Engineer: The target is the accessory Sec system protein Asp3, from the Terrabacteria group, possibly just one domain of it: MSRASWTVFWNEYSSDTYLYGSQIDYEAKNNVHFKNELMPPGTIIKQWYSLTNYQAQRIEPSLPIIDGESKYRIKVNVETPDERGYLIRLVFLDRYEREAGDFTVRGKEAEFSCPLKTYSYRMQLINAGMKEFIFHSVIIEEI

The starting nanobody, numbered sequentially along its chain, is: QVQLVESGGGLVQPGRSLRLSCAASGYTISQSSMAWYRQAPGKQRELVASIYNGGITLYADSVKGRFTISRDNGKNTVYLQMNSLKPEDTAVYYCNVIASKYWGQGTQVTVSS

Structure prediction before any mutation:
Amino acid sequence: MSRASWTVFWNEYSSDTYLYGSQIDYEAKNNVHFKNELMPPGTIIKQWYSLTNYQAQRIEPSLPIIDGESKYRIKVNVETPDERGYLIRLVFLDRYEREAGDFTVRGKEAEFSCPLKTYSYRMQLINAGMKEFIFHSVIIEEI
Amino acid sequence: QVQLVESGGGLVQPGRSLRLSCAASGYTISQSSMAWYRQAPGKQRELVASIYNGGITLYADSVKGRFTISRDNGKNTVYLQMNSLKPEDTAVYYCNVIASKYWGQGTQVTVSS
Repeated sequence: MSRASWTVFWNEYSSDTYLYGSQIDYEAKNNVHFKNELMPPGTIIKQWYSLTNYQAQRIEPSLPIIDGESKYRIKVNVETPDERGYLIRLVFLDRYEREAGDFTVRGKEAEFSCPLKTYSYRMQLINAGMKEFIFHSVIIEEI
Repeated sequence: QVQLVESGGGLVQPGRSLRLSCAASGYTISQSSMAWYRQAPGKQRELVASIYNGGITLYADSVKGRFTISRDNGKNTVYLQMNSLKPEDTAVYYCNVIASKYWGQGTQVTVSS
């Protein structure tokens, strides 16, 4: 009966966050207020990783492990006046860190599976026109 | 091997239109996110338009309402329709597979009276 579910929060690693001109208030792990009126569309605001080289990067992985034989649901909990102002993009990588595919979430919920060659993946919050938002979480669950 | 080949650039008068094409070989674009960038002399390369897997499009503020990115998966080709061209659009335009090393050679667009 149980299915795996993971809640992904905004961690405070500066190396994976777009900081230039950004005002960020880390009120709680599930309530991060971000404002930047100057970032261009297409800017990656923040990136999360399923796998890191901790010795080289000093970043802990924050995405759950997934496999190519399962299907998943992603739920996006972001508040913004411009609901079309952001994208969530999953980038799937093979064991040589080459792009094996990607998936872009339109709206607040989508179902996905990954290519069978997938070794790791990244999640990107991409600016699509919004200037201010509150990030609560992204939920990834097995279905 | 992967190749991206841009075409359709040229010299045009302000207010006219051009359509750029980016033909891919050795790479299937139907499952990928693609972008057009441009670089004017002495300036940094900037995003013009992107089309993500699933059909979502983004545009630089300076081209919104005038430019349209699209693709034809049957021809493995990405397009940039450029209407109401301005002298400020003068640049070399590059096609790119987003977040990858795969770039085209560029095609020159010159908008001048």

Analyst: Every structure and effect here is computed by prediction rather than measured.

Engineer: The first design has I56Y in the binder's CDR2. Would you keep it or drop it?

Analyst: Drop it; predicted binding suffers. I56 rests against target L87 and R106, whereas the tyrosine variant cannot be placed reliably on the target. A large ring may fit that spot less well than a compact aliphatic chain.

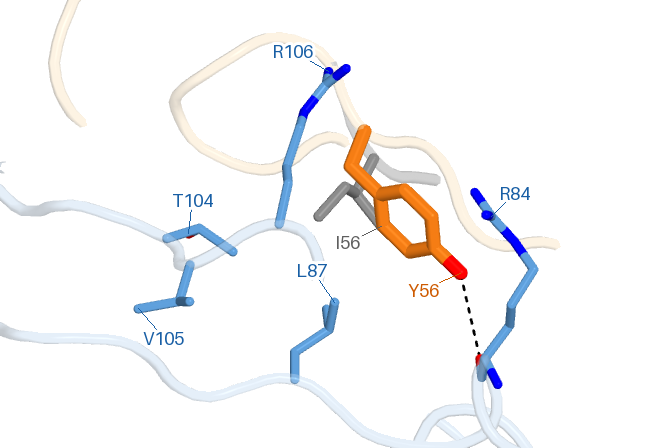
I56Y beside target L87, T104 and R106, with the old side chain gray, the new one orange and target residues blue. In every panel, a dashed line is a polar contact in that particular model; the text goes by what most predictions agree on, which may be fewer bonds.

Engineer: With Y52F and N53T together in CDR2, is binding stronger or weaker?

Analyst: Weaker, as predicted. Y52 lies against target L87, R89, T104 and I126, and N53 hydrogen-bonds to the backbone of target D102. The edits remove a hydroxyl and shorten a polar side chain, but the resulting pose is uncertain, and I can't blame either individually.

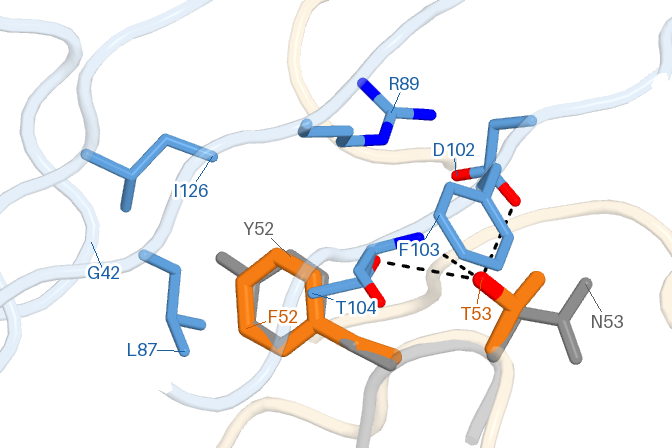
Y52F and N53T with target L87, R89, D102, T104 and I126.

Engineer: If we introduce N53H alone, should we expect an improvement?

Analyst: No, expect a decline. No dependable binding arrangement emerges. Histidine can form hydrogen bonds, but its ring may be too bulky to reproduce the one asparagine makes to the backbone of target D102.

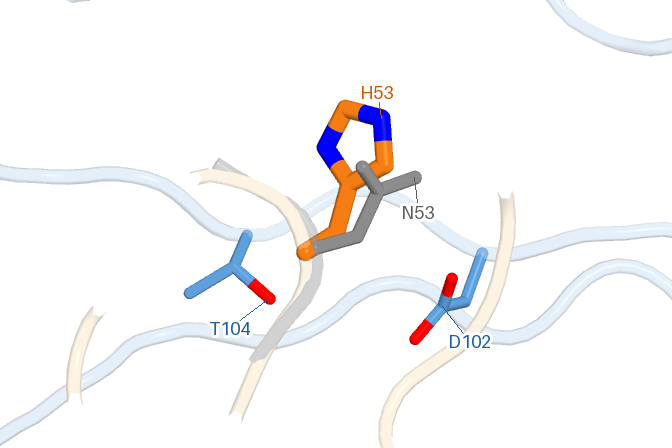
N53H near target D102 and T104.

Engineer: Does M34I in CDR1, combined with A99S in CDR3, favour or disfavour binding?

Analyst: It strongly favours predicted binding, and this becomes the current lead. Binder position 34 has no consistent target contact with either residue. Binder A99 only grazes target R89, while S99 brushes I44, R89 and Q124. Serine offers a hydroxyl to polar neighbours, but such light contacts don't explain so large a gain, and the credit belongs to the pair.

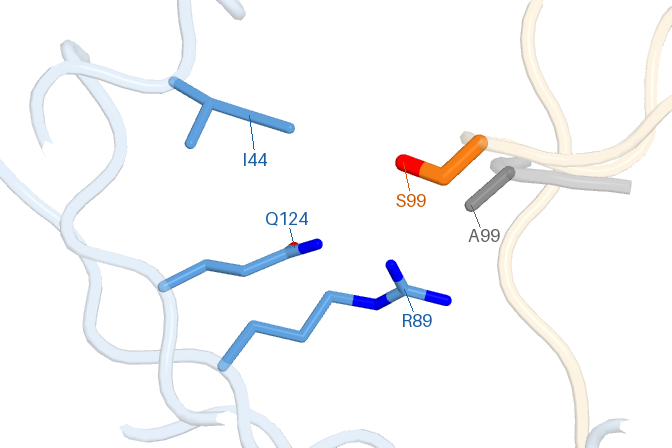
A99S among target I44, R89 and Q124.

Engineer: Would you keep or drop Y52H with L58F, both in CDR2?

Analyst: Drop them; modelled binding suffers badly, and the placement becomes unreliable. Histidine puts a smaller, more polar ring where Y52 meets target L87, R89, T104 and I126. Phenylalanine adds bulk where L58 meets target L87 and A128. Either could upset this largely nonpolar packing.

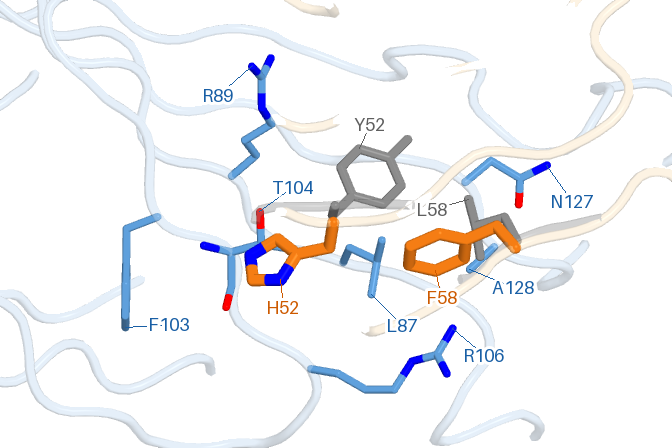
Y52H and L58F laid onto the earlier design's pose, with target L87, R89, T104 and A128.

Engineer: Is Y52Q with Y59P, also in CDR2, stronger or weaker?

Analyst: Much weaker in the prediction, with no clear docking position. Glutamine gives up the aromatic face that covers target L87 and I126. Binder Y59 only skims target P41, but proline could distort the backbone there, so the cause stays open.

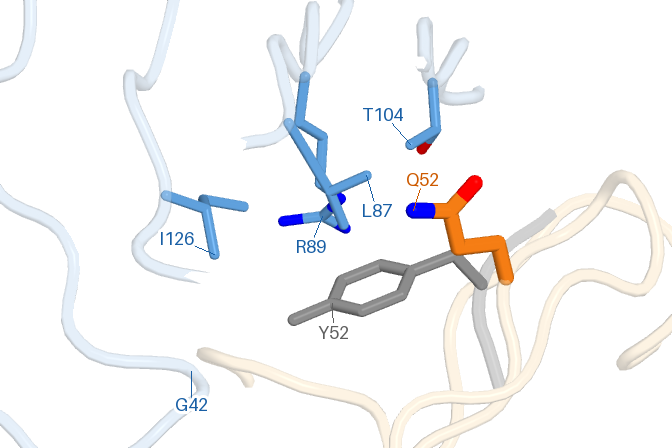
Y52Q laid onto the earlier design's pose, with target L87, R89, T104 and I126.

Engineer: Should we expect N53R to improve the binder?

Analyst: No, expect a steep decline. In the current lead, N53 hydrogen-bonds to both the backbone and side chain of target D102. Arginine could in principle pair with that acid, yet the variant finds no trustworthy pose. As with histidine, size may be the obstacle.

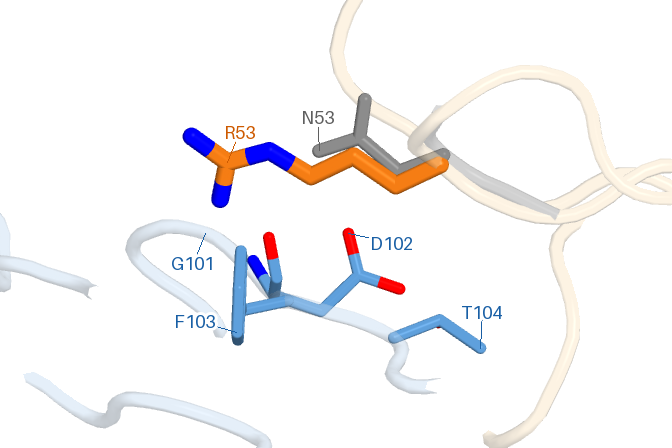
N53R laid onto the earlier design's pose, near target D102, F103 and T104.

Engineer: Does N53T on its own favour or disfavour binding?

Analyst: It greatly favours computed binding and joins M34I and A99S in the current lead. Where asparagine bonded only to target D102, threonine nestles against D102 and hydrogen-bonds to it and to the side chain and backbone of T104. A short side chain with a hydroxyl seems well suited to this strand.

Elsewhere, binder Y27 gains a hydrogen bond to target E99, and binder S33 now bonds to and leans on target R89, though binder L58 leaves target L87. N53T was in an earlier losing pair, but that design also had Y52F and lacked M34I and A99S, so context appears to matter.

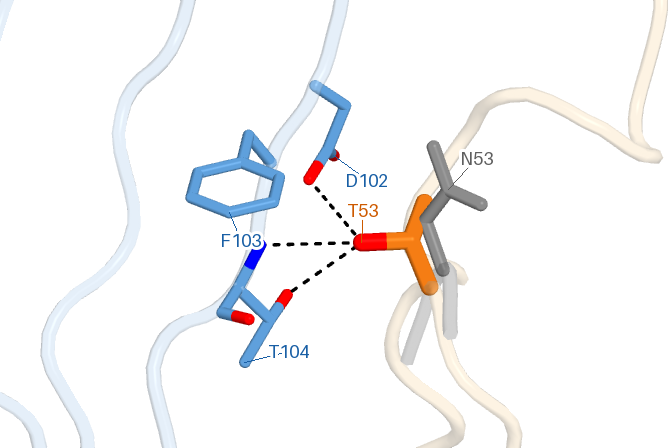
N53T beside target D102, F103 and T104.

Engineer: Would you keep L58N or drop it?

Analyst: Drop it; predicted binding falls sharply, and the pose is left in doubt. L58 now sits against target P41 and A128. Asparagine is roughly similar in size but polar, probably a poor match for those nonpolar side chains.

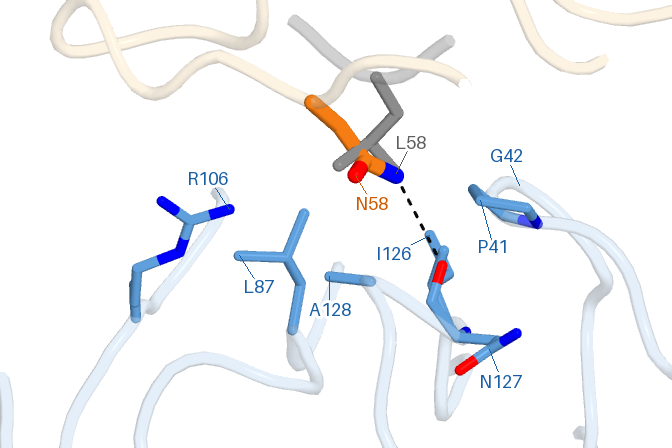
L58N near target P41, L87 and A128.

Engineer: Stronger or weaker with S33E in CDR1 and S99T in CDR3?

Analyst: Far weaker, as modelled, with no settled placement. Binder S33 hydrogen-bonds to target R89 and D102, and binder S99 by now bonds to target R89 and Q124. Glutamate adds length and negative charge near D102, while threonine adds a methyl group. Either might disturb this network.

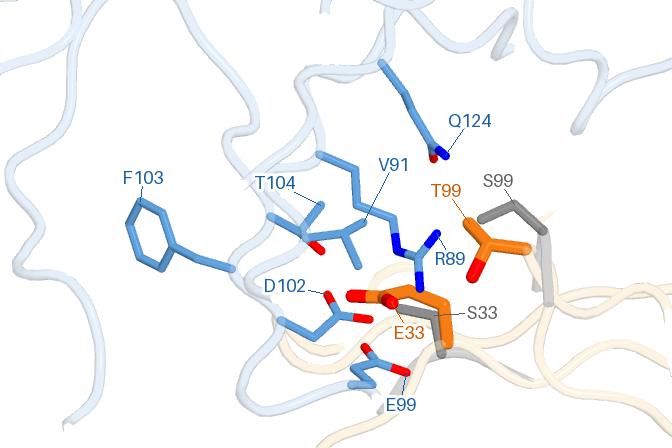
S33E and S99T laid onto the earlier design's pose, with target R89, E99, D102 and Q124.

Engineer: If we introduce I98T in CDR3, should we expect an improvement?

Analyst: No, expect a large decline. Binder I98 presses against target R89 and hydrogen-bonds to it through its own backbone; threonine merely grazes target E99. Binder S33 also loses its packing with R89, binder S99 its bond to R89, and binder L58 its contact with target P41. Isoleucine's nonpolar bulk may hold the arginine in place for its other partners.

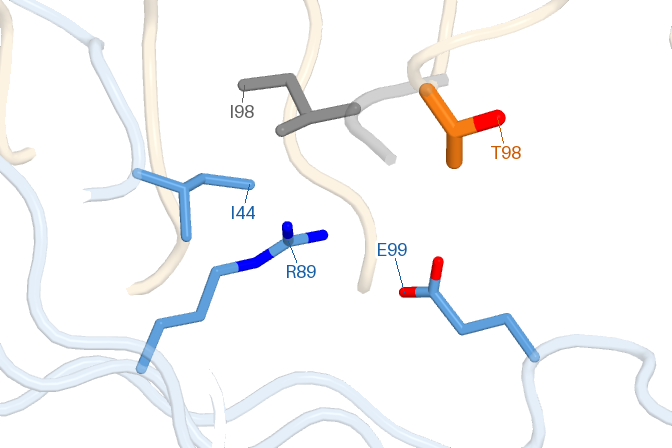
I98T near target I44, R89 and E99.

Engineer: Does T53I with S99D favour or disfavour binding?

Analyst: It heavily disfavours predicted binding, and no convincing pose remains. Isoleucine keeps threonine's branching but lacks a hydroxyl for target D102 and T104. Aspartate puts a charge where binder S99 bonds to target R89 and Q124. I can't separate their effects.

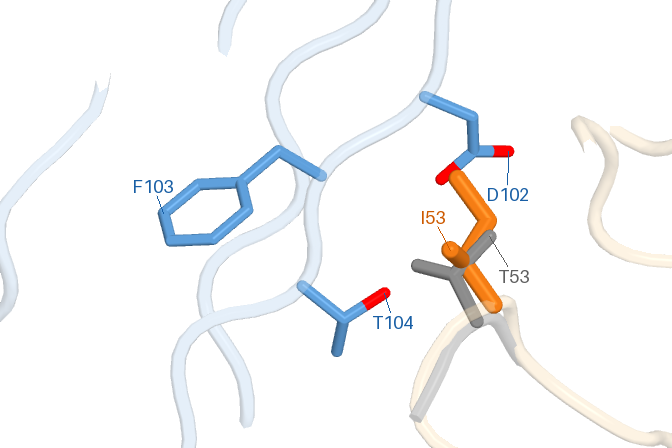
T53I laid onto the earlier design's pose, with target D102, F103 and T104.

Engineer: Keep or drop S32Y in CDR1 together with T53H?

Analyst: Drop them; computed binding is much worse. Binder S32 only brushes target E99 and D102, whereas tyrosine lies against E99. H53 contacts target D102 and F103 but makes none of threonine's hydrogen bonds. Binder L58 regains target L87, but binder Y27 and S99 lose their bonds to target E99 and R89 respectively, and framework L47 leaves target G42. The new packing apparently doesn't make up for these losses.

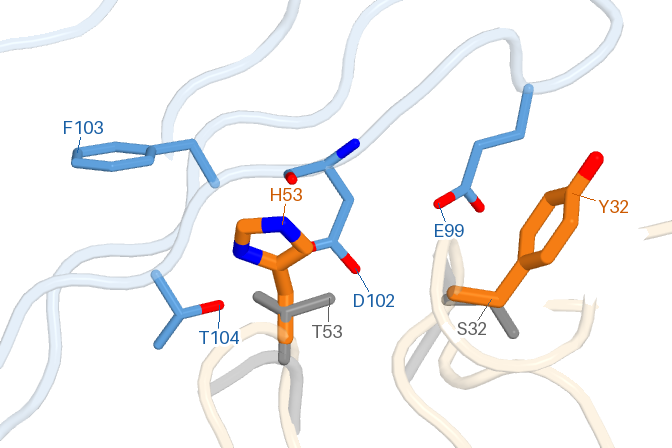
T53H and S32Y with target E99, D102, F103 and T104.

Engineer: Is I29L in CDR1, paired with Y52F, stronger or weaker?

Analyst: Stronger in the prediction, and both edits enter the current lead. Neither residue at binder position 29 touches the target consistently. F52 keeps tyrosine's contacts with target L87, R89, T104 and I126, suggesting that the hydroxyl is dispensable here, and binder T53 adds a hydrogen bond from its backbone to T104. Either edit could be responsible.

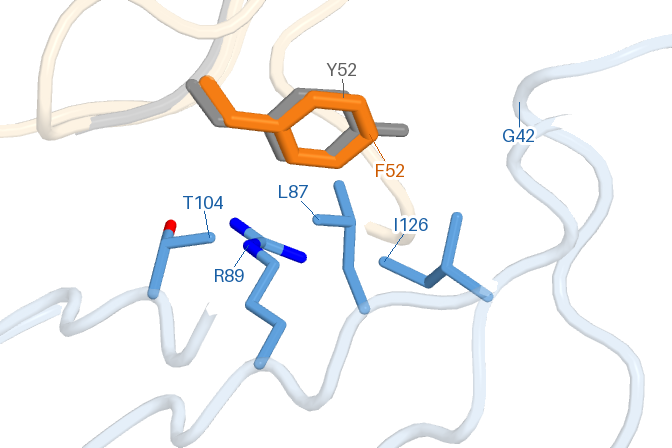
Y52F among target L87, R89, T104 and I126.

Engineer: Should we expect L58A to help?

Analyst: No, expect a major decline, with the binder's position unresolved. Alanine is nonpolar but probably too short to reach target P41 and A128 as leucine does. Taken with L58N, this suggests the site needs both reach and hydrophobicity.

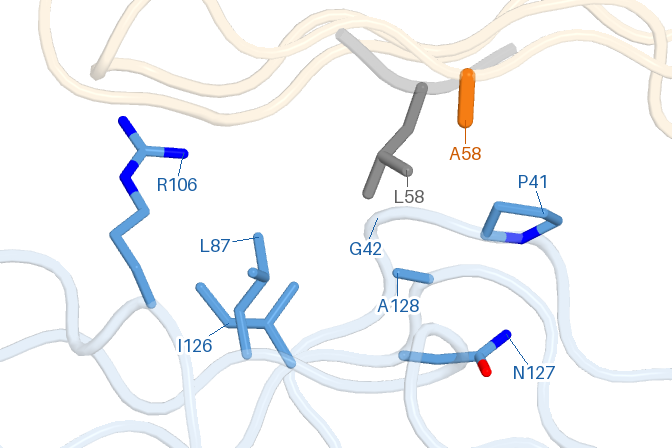
L58A near target P41, L87 and A128.

Engineer: Does I98K with Y102R, both in CDR3, favour or disfavour binding?

Analyst: It strongly disfavours modelled binding. Lysine gives up isoleucine's hold on target R89, instead bonding to the backbone of target G42 and lying along I44. Binder Y102 skims target R98, while its replacement has no lasting contact. Binder Y27 loses target E99, and binder S33 its packing with R89. Positive charge may be unwelcome near these target arginines.

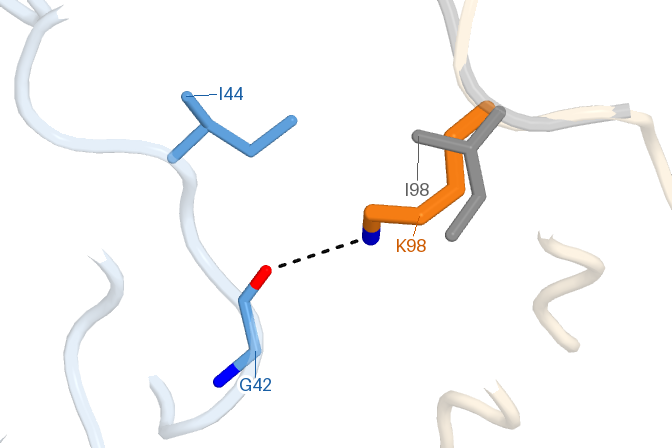
I98K near target G42 and I44, with the old binder laid onto the new pose.

Engineer: Would you keep S33D with I98R or drop them?

Analyst: Drop them; predicted binding suffers greatly. Binder D33 forms a salt bridge with target R89, but loses serine's bonds to target D102 and sits close to the like-charged target E99. The arginine at binder 98 abandons R89 for the backbone of target G42. Binder Y27 and F52 also lose target E99 and T104 respectively. A new salt bridge needn't mean a better interface.

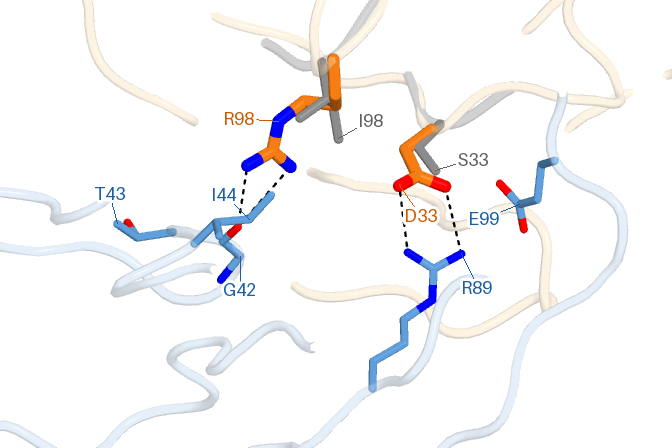
S33D and I98R with target G42, R89 and E99, with the old binder laid onto the new pose.

Engineer: And I98D alone, stronger or weaker?

Analyst: Far weaker, as computed. Aspartate loses isoleucine's contacts with target R89 and lands against target E99, where the charges probably repel. Binder I56 gains target T104, but binder Y27, S33 and L47 lose their packing with target E99, R89 and G42 respectively. Every replacement at this position gives up R89, which points to a need for nonpolar bulk.

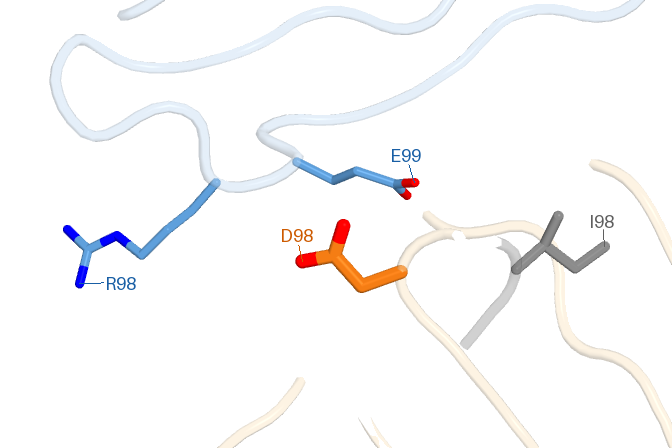
I98D near target R98 and E99, with the old binder laid onto the new pose.

Engineer: Which design is best overall?

Analyst: The one carrying I29L, M34I, Y52F, N53T and A99S. It is predicted to bind far better than the start, with a confidently modelled interface. Its sequence is: QVQLVESGGGLVQPGRSLRLSCAASGYTLSQSSIAWYRQAPGKQRELVASIFTGGITLYADSVKGRFTISRDNGKNTVYLQMNSLKPEDTAVYYCNVISSKYWGQGTQVTVSS

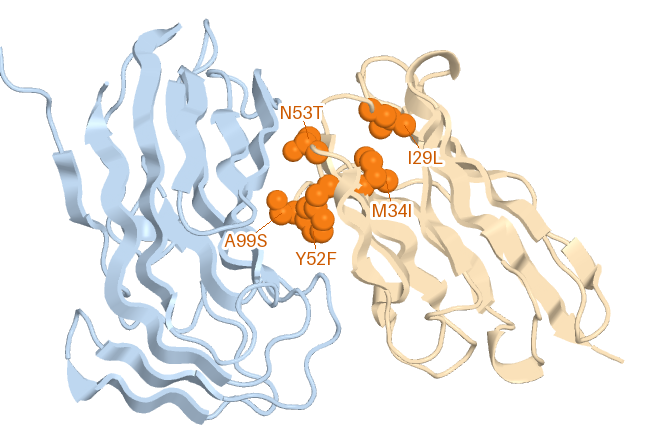
The whole final complex, with the target pale blue, the binder pale orange and side chains that differ from the start as orange spheres.

Engineer: What does this target want from a binder?

Analyst: The predictions favour small polar side chains around target R89, D102, T104 and Q124. Binder S33 bridges R89 and D102, T53 bonds to D102 and T104, and S99 links R89 and Q124. Threonine at 53 has the most direct support, since the serines were only edited alongside other positions.

Around those, they favour hydrophobic packing: an aromatic ring at binder 52 over target L87, R89, T104 and I126, and aliphatic chains at binder 56 against target L87 and R106, at 58 against P41 and A128, and at 98 against R89. Binder Y27 on target E99 and framework L47 on target G42 complete the interface, though neither was varied.

They argue against bulky residues at binder 53, tyrosine at 56, a short or polar residue at 58, and polar or charged residues at 98. Acids near target E99 and D102 also look risky, even with R89 close enough for a salt bridge.